Side-chain changes in a nanobody against a Verrucomicrobiaceae lipoprotein

Target, a lipoprotein from Verrucomicrobiaceae: MKSLPLLALASLLLCSCSGTHSTIRDGYAYQMTEDQAGTLVDTVIRSNIVNDRMLPGSKLVASGYDRAMTDTQTYTATAVAVPRLNAYGFEVQHEGTMFNGPTKAKHIFATLNERAALVGPRVSVK

Starting nanobody, numbered sequentially along the chain: QVKLEESGGGLVQAGRSLRLSCAASEHLSRFGYMGWFRQAPGKERESVAVIEVSSGSTSYADSVKGRFTISRDNAKKTLYLQMNSLKPEDTAVYYCAALSRDFSDSVSWGQGTQVTVSS

Predicted complex (target, then binder):
């Protein structure tokens, strides 16, 4: 069964398709309050949306979109609670065109983690 | 742009102490959060000690609790890291960092200071 290199090629082909969905997260969280986590996801999404086009969300979920001509790219950041550690991890989702969307989602995720590391200690969720 | 400059690093024997300093170009009250990070060769940068500037609340990585102390002198615009009972695994480049209280700016980083702990 050596057809799994085909699955790796399918992953590369998905990177070249129009319209993508991506989810970025890791196994880390940062000790902070709910208010800090909520402000962080809102602020980072807001600073990464060119026209400040925020979508309705919740305290721990911030979404916004960019629009260029007929293309819409949506970015969602979620602060995921880890109550036993008094901590929050982050998840970033992207939906829209493929070229700069996944790269921007990676940037948003890296920005969240870099700033969160100044708010509180990083802990492993496992 | 805010400038952060670390000093106080060097070569030290295990069990000894060092004090790192981070001089800021602005008053520390302009930041929401400040902290010390370290990066050992081949490893990711990790937070060591952080302080919320307005409250003075501090947090430490488990690996340094009880040995390292973060503090500040507002008049000197300086953040400190007192490192006691140093171990060879504390060997790293140490960075000072700052973040605005509303999270609106990117993290400001110093250039780093090398700490080497010999066994």
């Amino acid at each position: 069964m050596k057809s799994l290199p085909l699955l790796a090629l399918a992953s590369l082909l998905l990177c070249s398709c129009s319209g993508t969905h991506s989810t970025i997260r890791d196994g880390y969280a940062y000790q902070m309050t709910e208010d800090q986590a909520g402000t962080l996801v809102d602020t980072v999404i807001r600073s990464n949306i060119v026209n400040d086009r925020m979508l309705p969300g919740s305290k721990l979920v911030a979404s916004g979109y960019d629009r260029a001509m007929t293309d819409t790219q949506t970015y969602t950041a979620t602060a995921v609670a880890v109550p036993r550690l008094n901590a929050y991890g982050f998840e970033v989702q992207h939906e829209g065109t493929m070229f700069n969307g996944p790269t921007k989602a990676k940037h948003i995720f890296a920005t969240l983690n870099e700033r969160a590391a100044l708010v509180g200690p990083r802990v492993s969720v496992k | 742009q805010v400038k952060l400059e670390e000093s106080g690093g060097g070569l030290v024997q295990a069990g000894r102490s060092l004090r790192l300093s981070c001089a800021a170009s602005e008053h520390l009250s302009r930041f929401g959060y400040m902290g010390w990070f370290r990066q050992a060769p081949g490893k990711e940068r990790e937070s060591v000690a952080v302080i919320e500037v307005s409250s003075g609340s501090t947090s430490y990585a488990d690996s340094v609790k009880g040995r390292f102390t973060i503090s500040r002198d507002n008049a000197k615009k300086t953040l400190y890291l007192q490192m006691n009972s140093l171990k060879p695994e504390d060997t790293a480049v140490y960075y000072c960092a700052a973040l605005s209280r509303d999270f609106s700016d990117s993290v400001s980083w110093g250039q780093g200071t090398q700490v080497t702990v010999s066994s």

All structures and effects on binding were computed rather than measured.

1. R30S and V50A together improved predicted binding over the starting design. Binder position 30, in CDR1, had no lasting target contact in either form, while Ala50 in CDR2 rested against target Leu118 as valine had. Binder Phe37 exchanged target Ala117 for Glu114, binder Val107 lost Glu114, and binder Phe103 lost its backbone hydrogen bond to target Arg115. These shifts did not clearly explain the gain. The variant became the template for further changes.

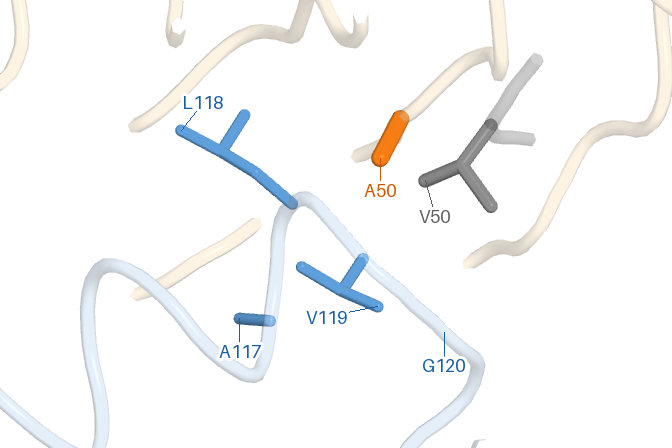
V50A near target Ala117, Leu118 and Val119, with the old side chain gray, the new one orange and target residues blue. Here and below, any dashes link polar atoms that lie close in one sampled model; the text follows the consensus of the predictions, so the two can differ.

2. With Y33H and S106H, predicted binding was greatly reduced, and the template was kept. In CDR1, His33 retained the tyrosine's contacts with target Leu118 and Val119 but lost its hydrogen bond to Gln36, perhaps for lack of reach. In CDR3, His106 grazed target Arg115, as serine had, and also Ser47. Either change could have contributed.

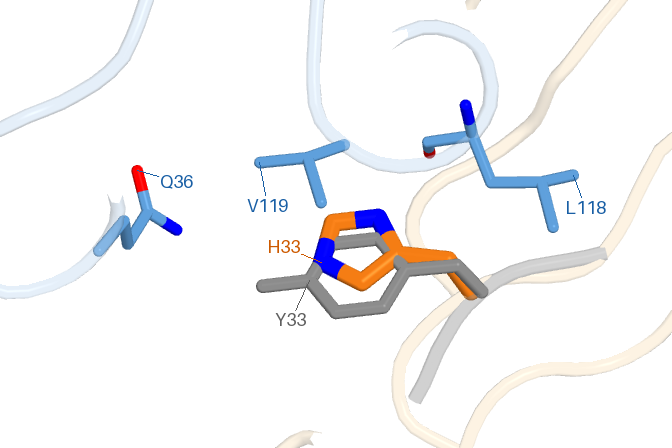
Y33H beside target Gln36, Leu118 and Val119.

3. M34F with F103H was expected to hurt considerably and was dropped. Phe103 in CDR3 had covered target Gln36, Thr39, Leu40, Thr43 and Val119, whereas Met34 in CDR1 only brushed Leu118. The variant could not be placed reliably on the target, but polar histidine plausibly suited this partly hydrophobic patch poorly.

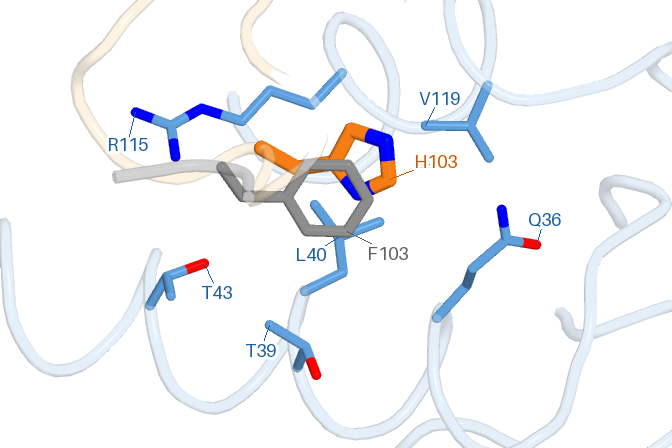
F103H overlaid on the template's pose, with target Gln36, Thr39, Leu40, Thr43 and Val119.

4. L99E alone sharply reduced predicted binding and was discarded. Leu99 in CDR3 had lain against target Arg115 and Leu118, and no dependable complex emerged with glutamate. The cost of burying a charge beside leucine probably outweighed any attraction to the arginine.

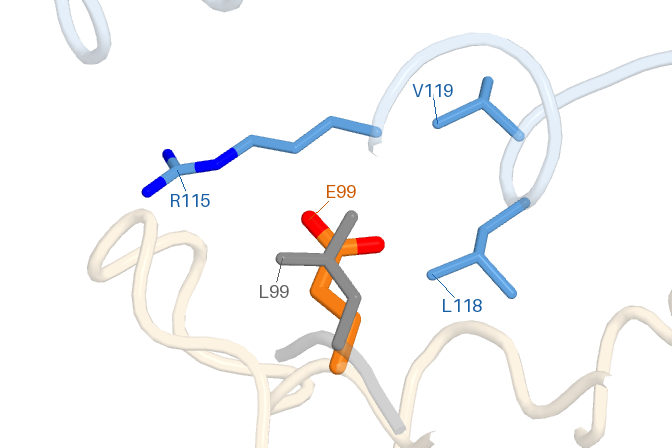
L99E overlaid on the template's pose, with target Arg115, Leu118 and Val119.

5. Y33E was expected to hurt severely, so the template stood. The variant's position on the target was uncertain. Glutamate can accept hydrogen bonds, but it removed the ring that had met target Leu118 and Val119 and presumably brought a charge close to those nonpolar side chains.

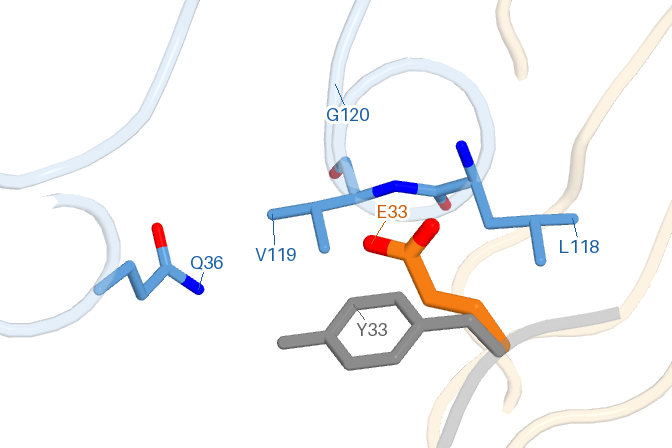
Y33E overlaid on the template's pose, with target Gln36, Leu118 and Val119.

6. Combining M34I and D102G greatly reduced predicted binding, and neither was retained. Binder Met34 had made only marginal contact with target Leu118, as had CDR3 Asp102 with target Thr39 and Thr43. Those contacts did not explain the loss, and the new ones were unresolved. Altered internal packing or a looser CDR3 may have been responsible.

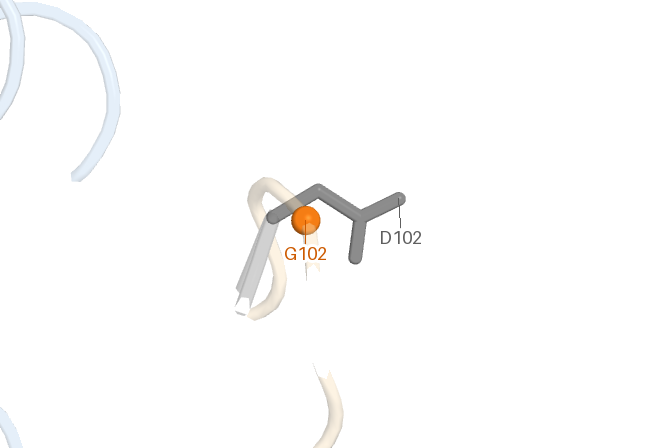
D102G overlaid on the template's pose, with no target residue near enough to be drawn.

7. For Y33F with G35A, predicted binding was much reduced, leaving the template in place. No reliable binding geometry was found. Phenylalanine lacked the hydroxyl for the hydrogen bond to target Gln36, and alanine added a methyl group where CDR1 Gly35 had just reached target Leu118. A lost bond, crowding or both could account for the result.

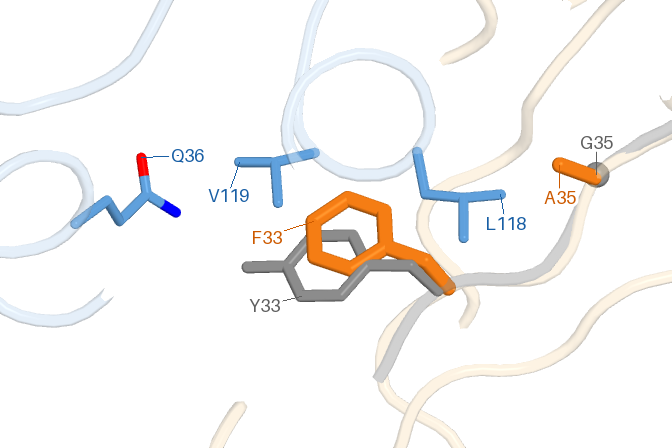
Y33F and G35A overlaid on the template's pose, with target Gln36, Leu118 and Val119.

8. L99V and S106P were expected to hurt substantially and were set aside. The binder's shorter Val99 kept target Leu118 but no longer reached Arg115, which binder Pro106 skimmed much as serine had. Binder Phe103 also lost target Gln36, while binder Phe37 regained Ala117. Lost packing may have mattered, as may proline's constraint on the loop.

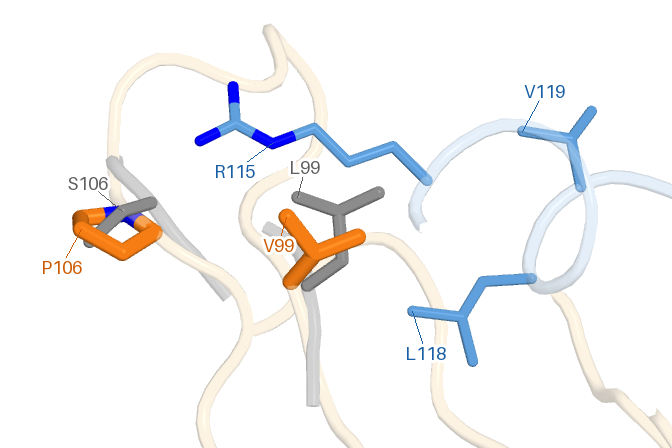
L99V and S106P beside target Arg115, Leu118 and Val119.

9. S59T with D105Y reduced predicted binding and was not adopted. In CDR2, Thr59 sat against target Pro121 like the serine before it. In CDR3, Tyr105 stayed at the fringe of target Arg115. The contacts offered no explanation, although removing aspartate may have weakened a longer-range attraction to that arginine.

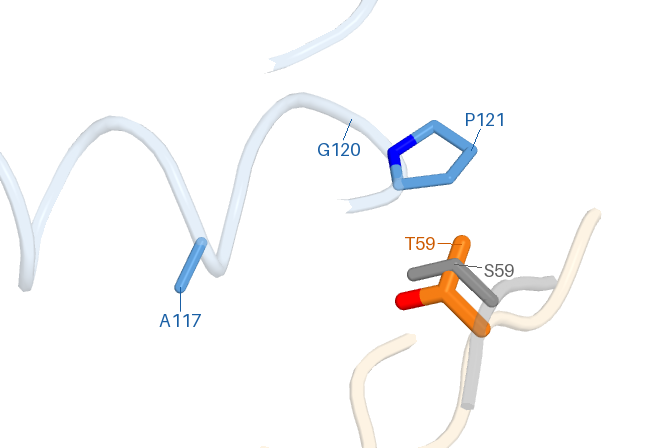
S59T beside target Ala117, Gly120 and Pro121.

10. F103L improved predicted binding and gave the new template. Binder Leu103 held on to target Gln36, Leu40 and Val119 while giving up the ring's packing against Thr39 and Thr43. Covering those threonines thus appeared dispensable, and a smaller side chain that remained hydrophobic may have fitted more easily against Leu40 and Val119.

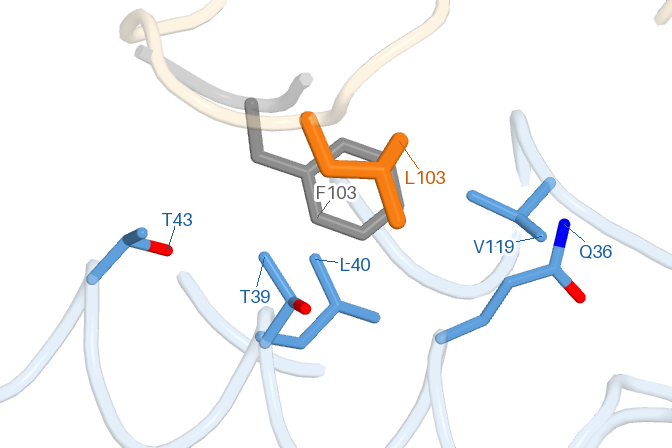
F103L beside target Gln36, Thr39, Leu40, Thr43 and Val119.

11. The pair S106G and V107I was expected to help, and both entered the template. In CDR3, Ile107 kept valine's contacts with target Arg115 and Leu118 and added Glu114, while Gly106, like serine, scarcely met Arg115. Isoleucine's extra carbon may have filled space along the target helix, though glycine could also have relaxed the loop.

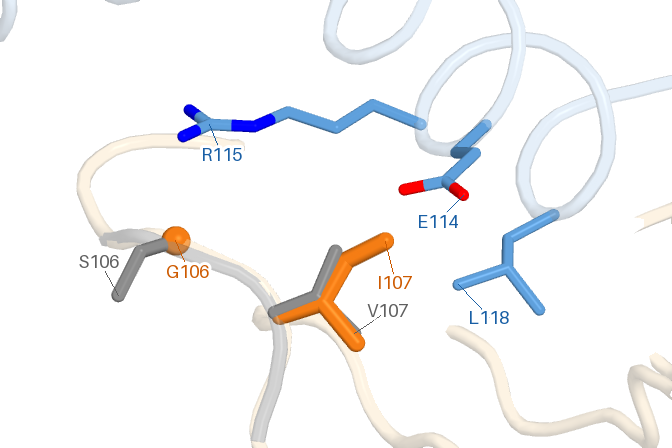
V107I and S106G beside target Glu114, Arg115 and Leu118.

12. A97W and I107D strongly reduced predicted binding and were rejected. Both CDR3 positions had pressed against target Leu118, and the variant had no trustworthy placement. Tryptophan was probably too large for alanine's space, while aspartate would have replaced nonpolar packing with a like charge near target Glu114.

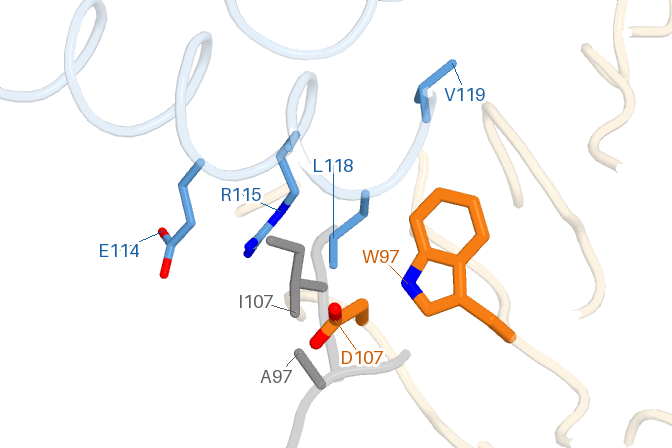
I107D and A97W beside target Glu114, Arg115, Leu118 and Val119.

13. With D102Y and I107Y, predicted binding was heavily reduced, so the template remained. Binder Asp102 had only brushed target Thr39, whereas binder Ile107 had fitted against Glu114, Arg115 and Leu118. The new contacts could not be established. A bulky ring at 107 may have crowded the helix, but its effect was not isolated.

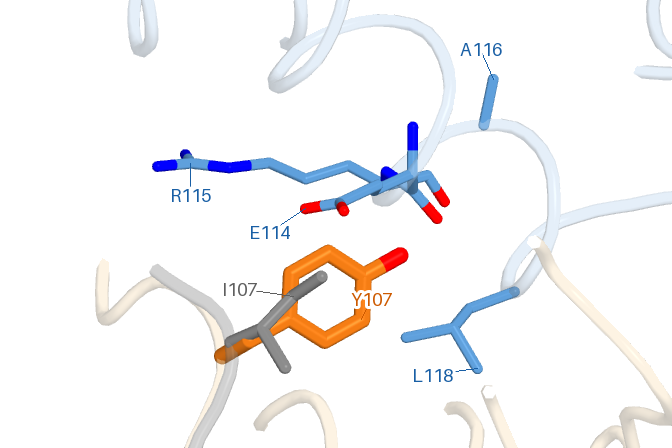
I107Y overlaid on the template's pose, with target Glu114, Arg115 and Leu118.

14. Y33W plus A50I was expected to hurt greatly and was not kept. Both changes enlarged binder side chains adjoining target Leu118, and tryptophan lacked the hydroxyl suited to target Gln36. Overcrowding was a plausible cause, although the modelled complex was too uncertain to show it.

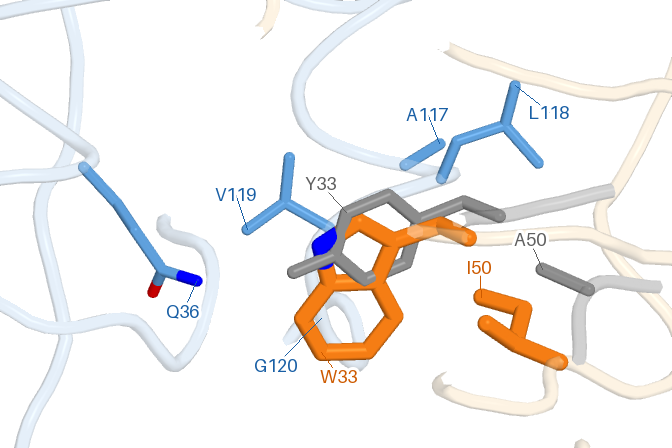
Y33W and A50I beside target Gln36, Ala117, Leu118 and Val119.

15. Predicted binding was reduced by A50V with D105E, and neither was carried forward. Binder Val50 still met target Leu118, and binder Glu105 kept aspartate's charge and glancing contact with Arg115, so the contacts gave no clear cause. Together with variant 1, this suggested a preference for alanine at 50, though both comparisons included a second change.

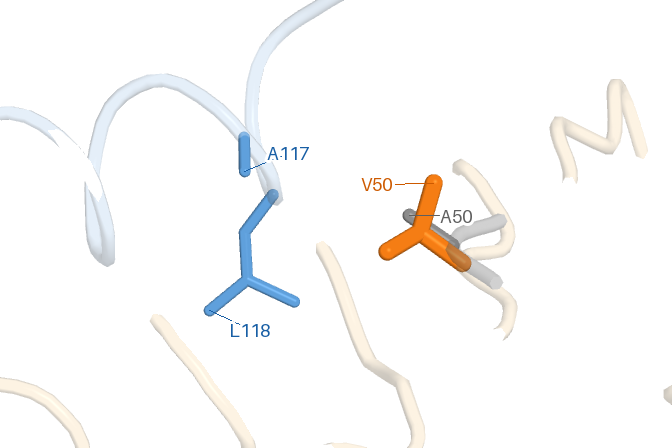
A50V beside target Ala117 and Leu118.

16. Y33V and S104D greatly reduced predicted binding, and the template was retained. No credible arrangement on the target emerged. Valine offered neither tyrosine's hydrogen bond to target Gln36 nor its broad face for Leu118 and Val119. Ser104 in CDR3 had only lightly met target Thr43, but a new charge there could also have contributed.

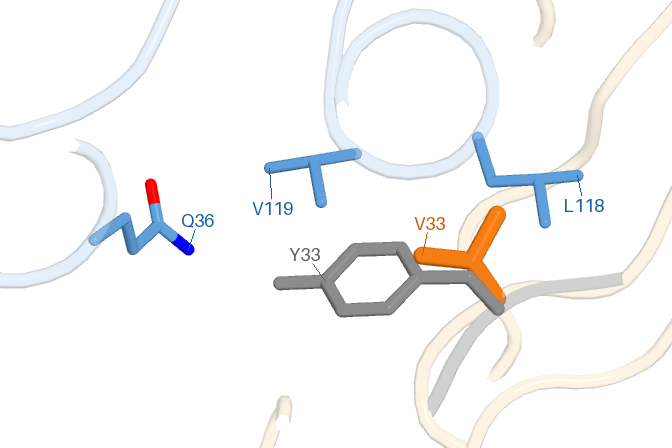
Y33V overlaid on the template's pose, with target Gln36, Leu118 and Val119.

Variant 11 was the best overall, carrying R30S, V50A, F103L, S106G and V107I. Its predicted binding was greatly improved over the start, and its interface was modelled with confidence.

Final sequence: QVKLEESGGGLVQAGRSLRLSCAASEHLSSFGYMGWFRQAPGKERESVAAIEVSSGSTSYADSVKGRFTISRDNAKKTLYLQMNSLKPEDTAVYYCAALSRDLSDGISWGQGTQVTVSS

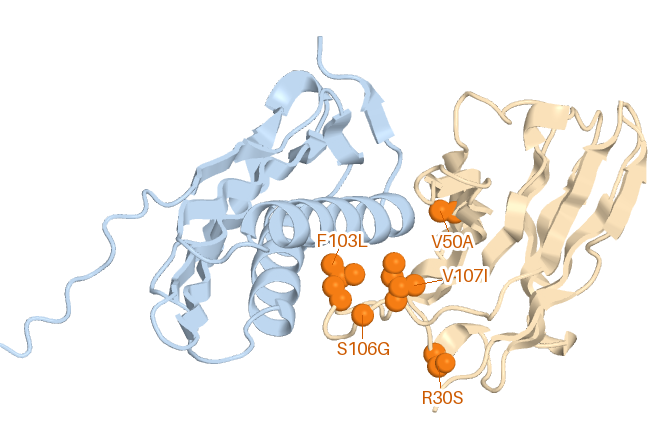
The final complex, with the target pale blue, the binder pale orange and side chains differing from the start as orange spheres.

The predictions favored a close, largely nonpolar fit around target Leu118, supplied by binder Tyr33, Phe37, Ala50, Ala97, Leu99 and Ile107. Tyrosine at binder position 33 combined a packing ring with a hydrogen bond to target Gln36, and every variant replacing it fared far worse. The preferred designs had small residues at binder positions 50 and 97 and medium aliphatic ones at 99, 103 and 107, with Leu103 spanning target Leu40 and Val119. Around this core, binder Ser59 met target Pro121, while framework Trp109 lay against target Glu114 and framework Arg45 formed a salt bridge with it.

The predictions argued most directly against negative charge at binder positions 33 and 99. On the less certain evidence of paired changes, they also disfavored added bulk at 35, 50 and 97, a shorter side chain at 99, histidine at 103, and aspartate or tyrosine at 107.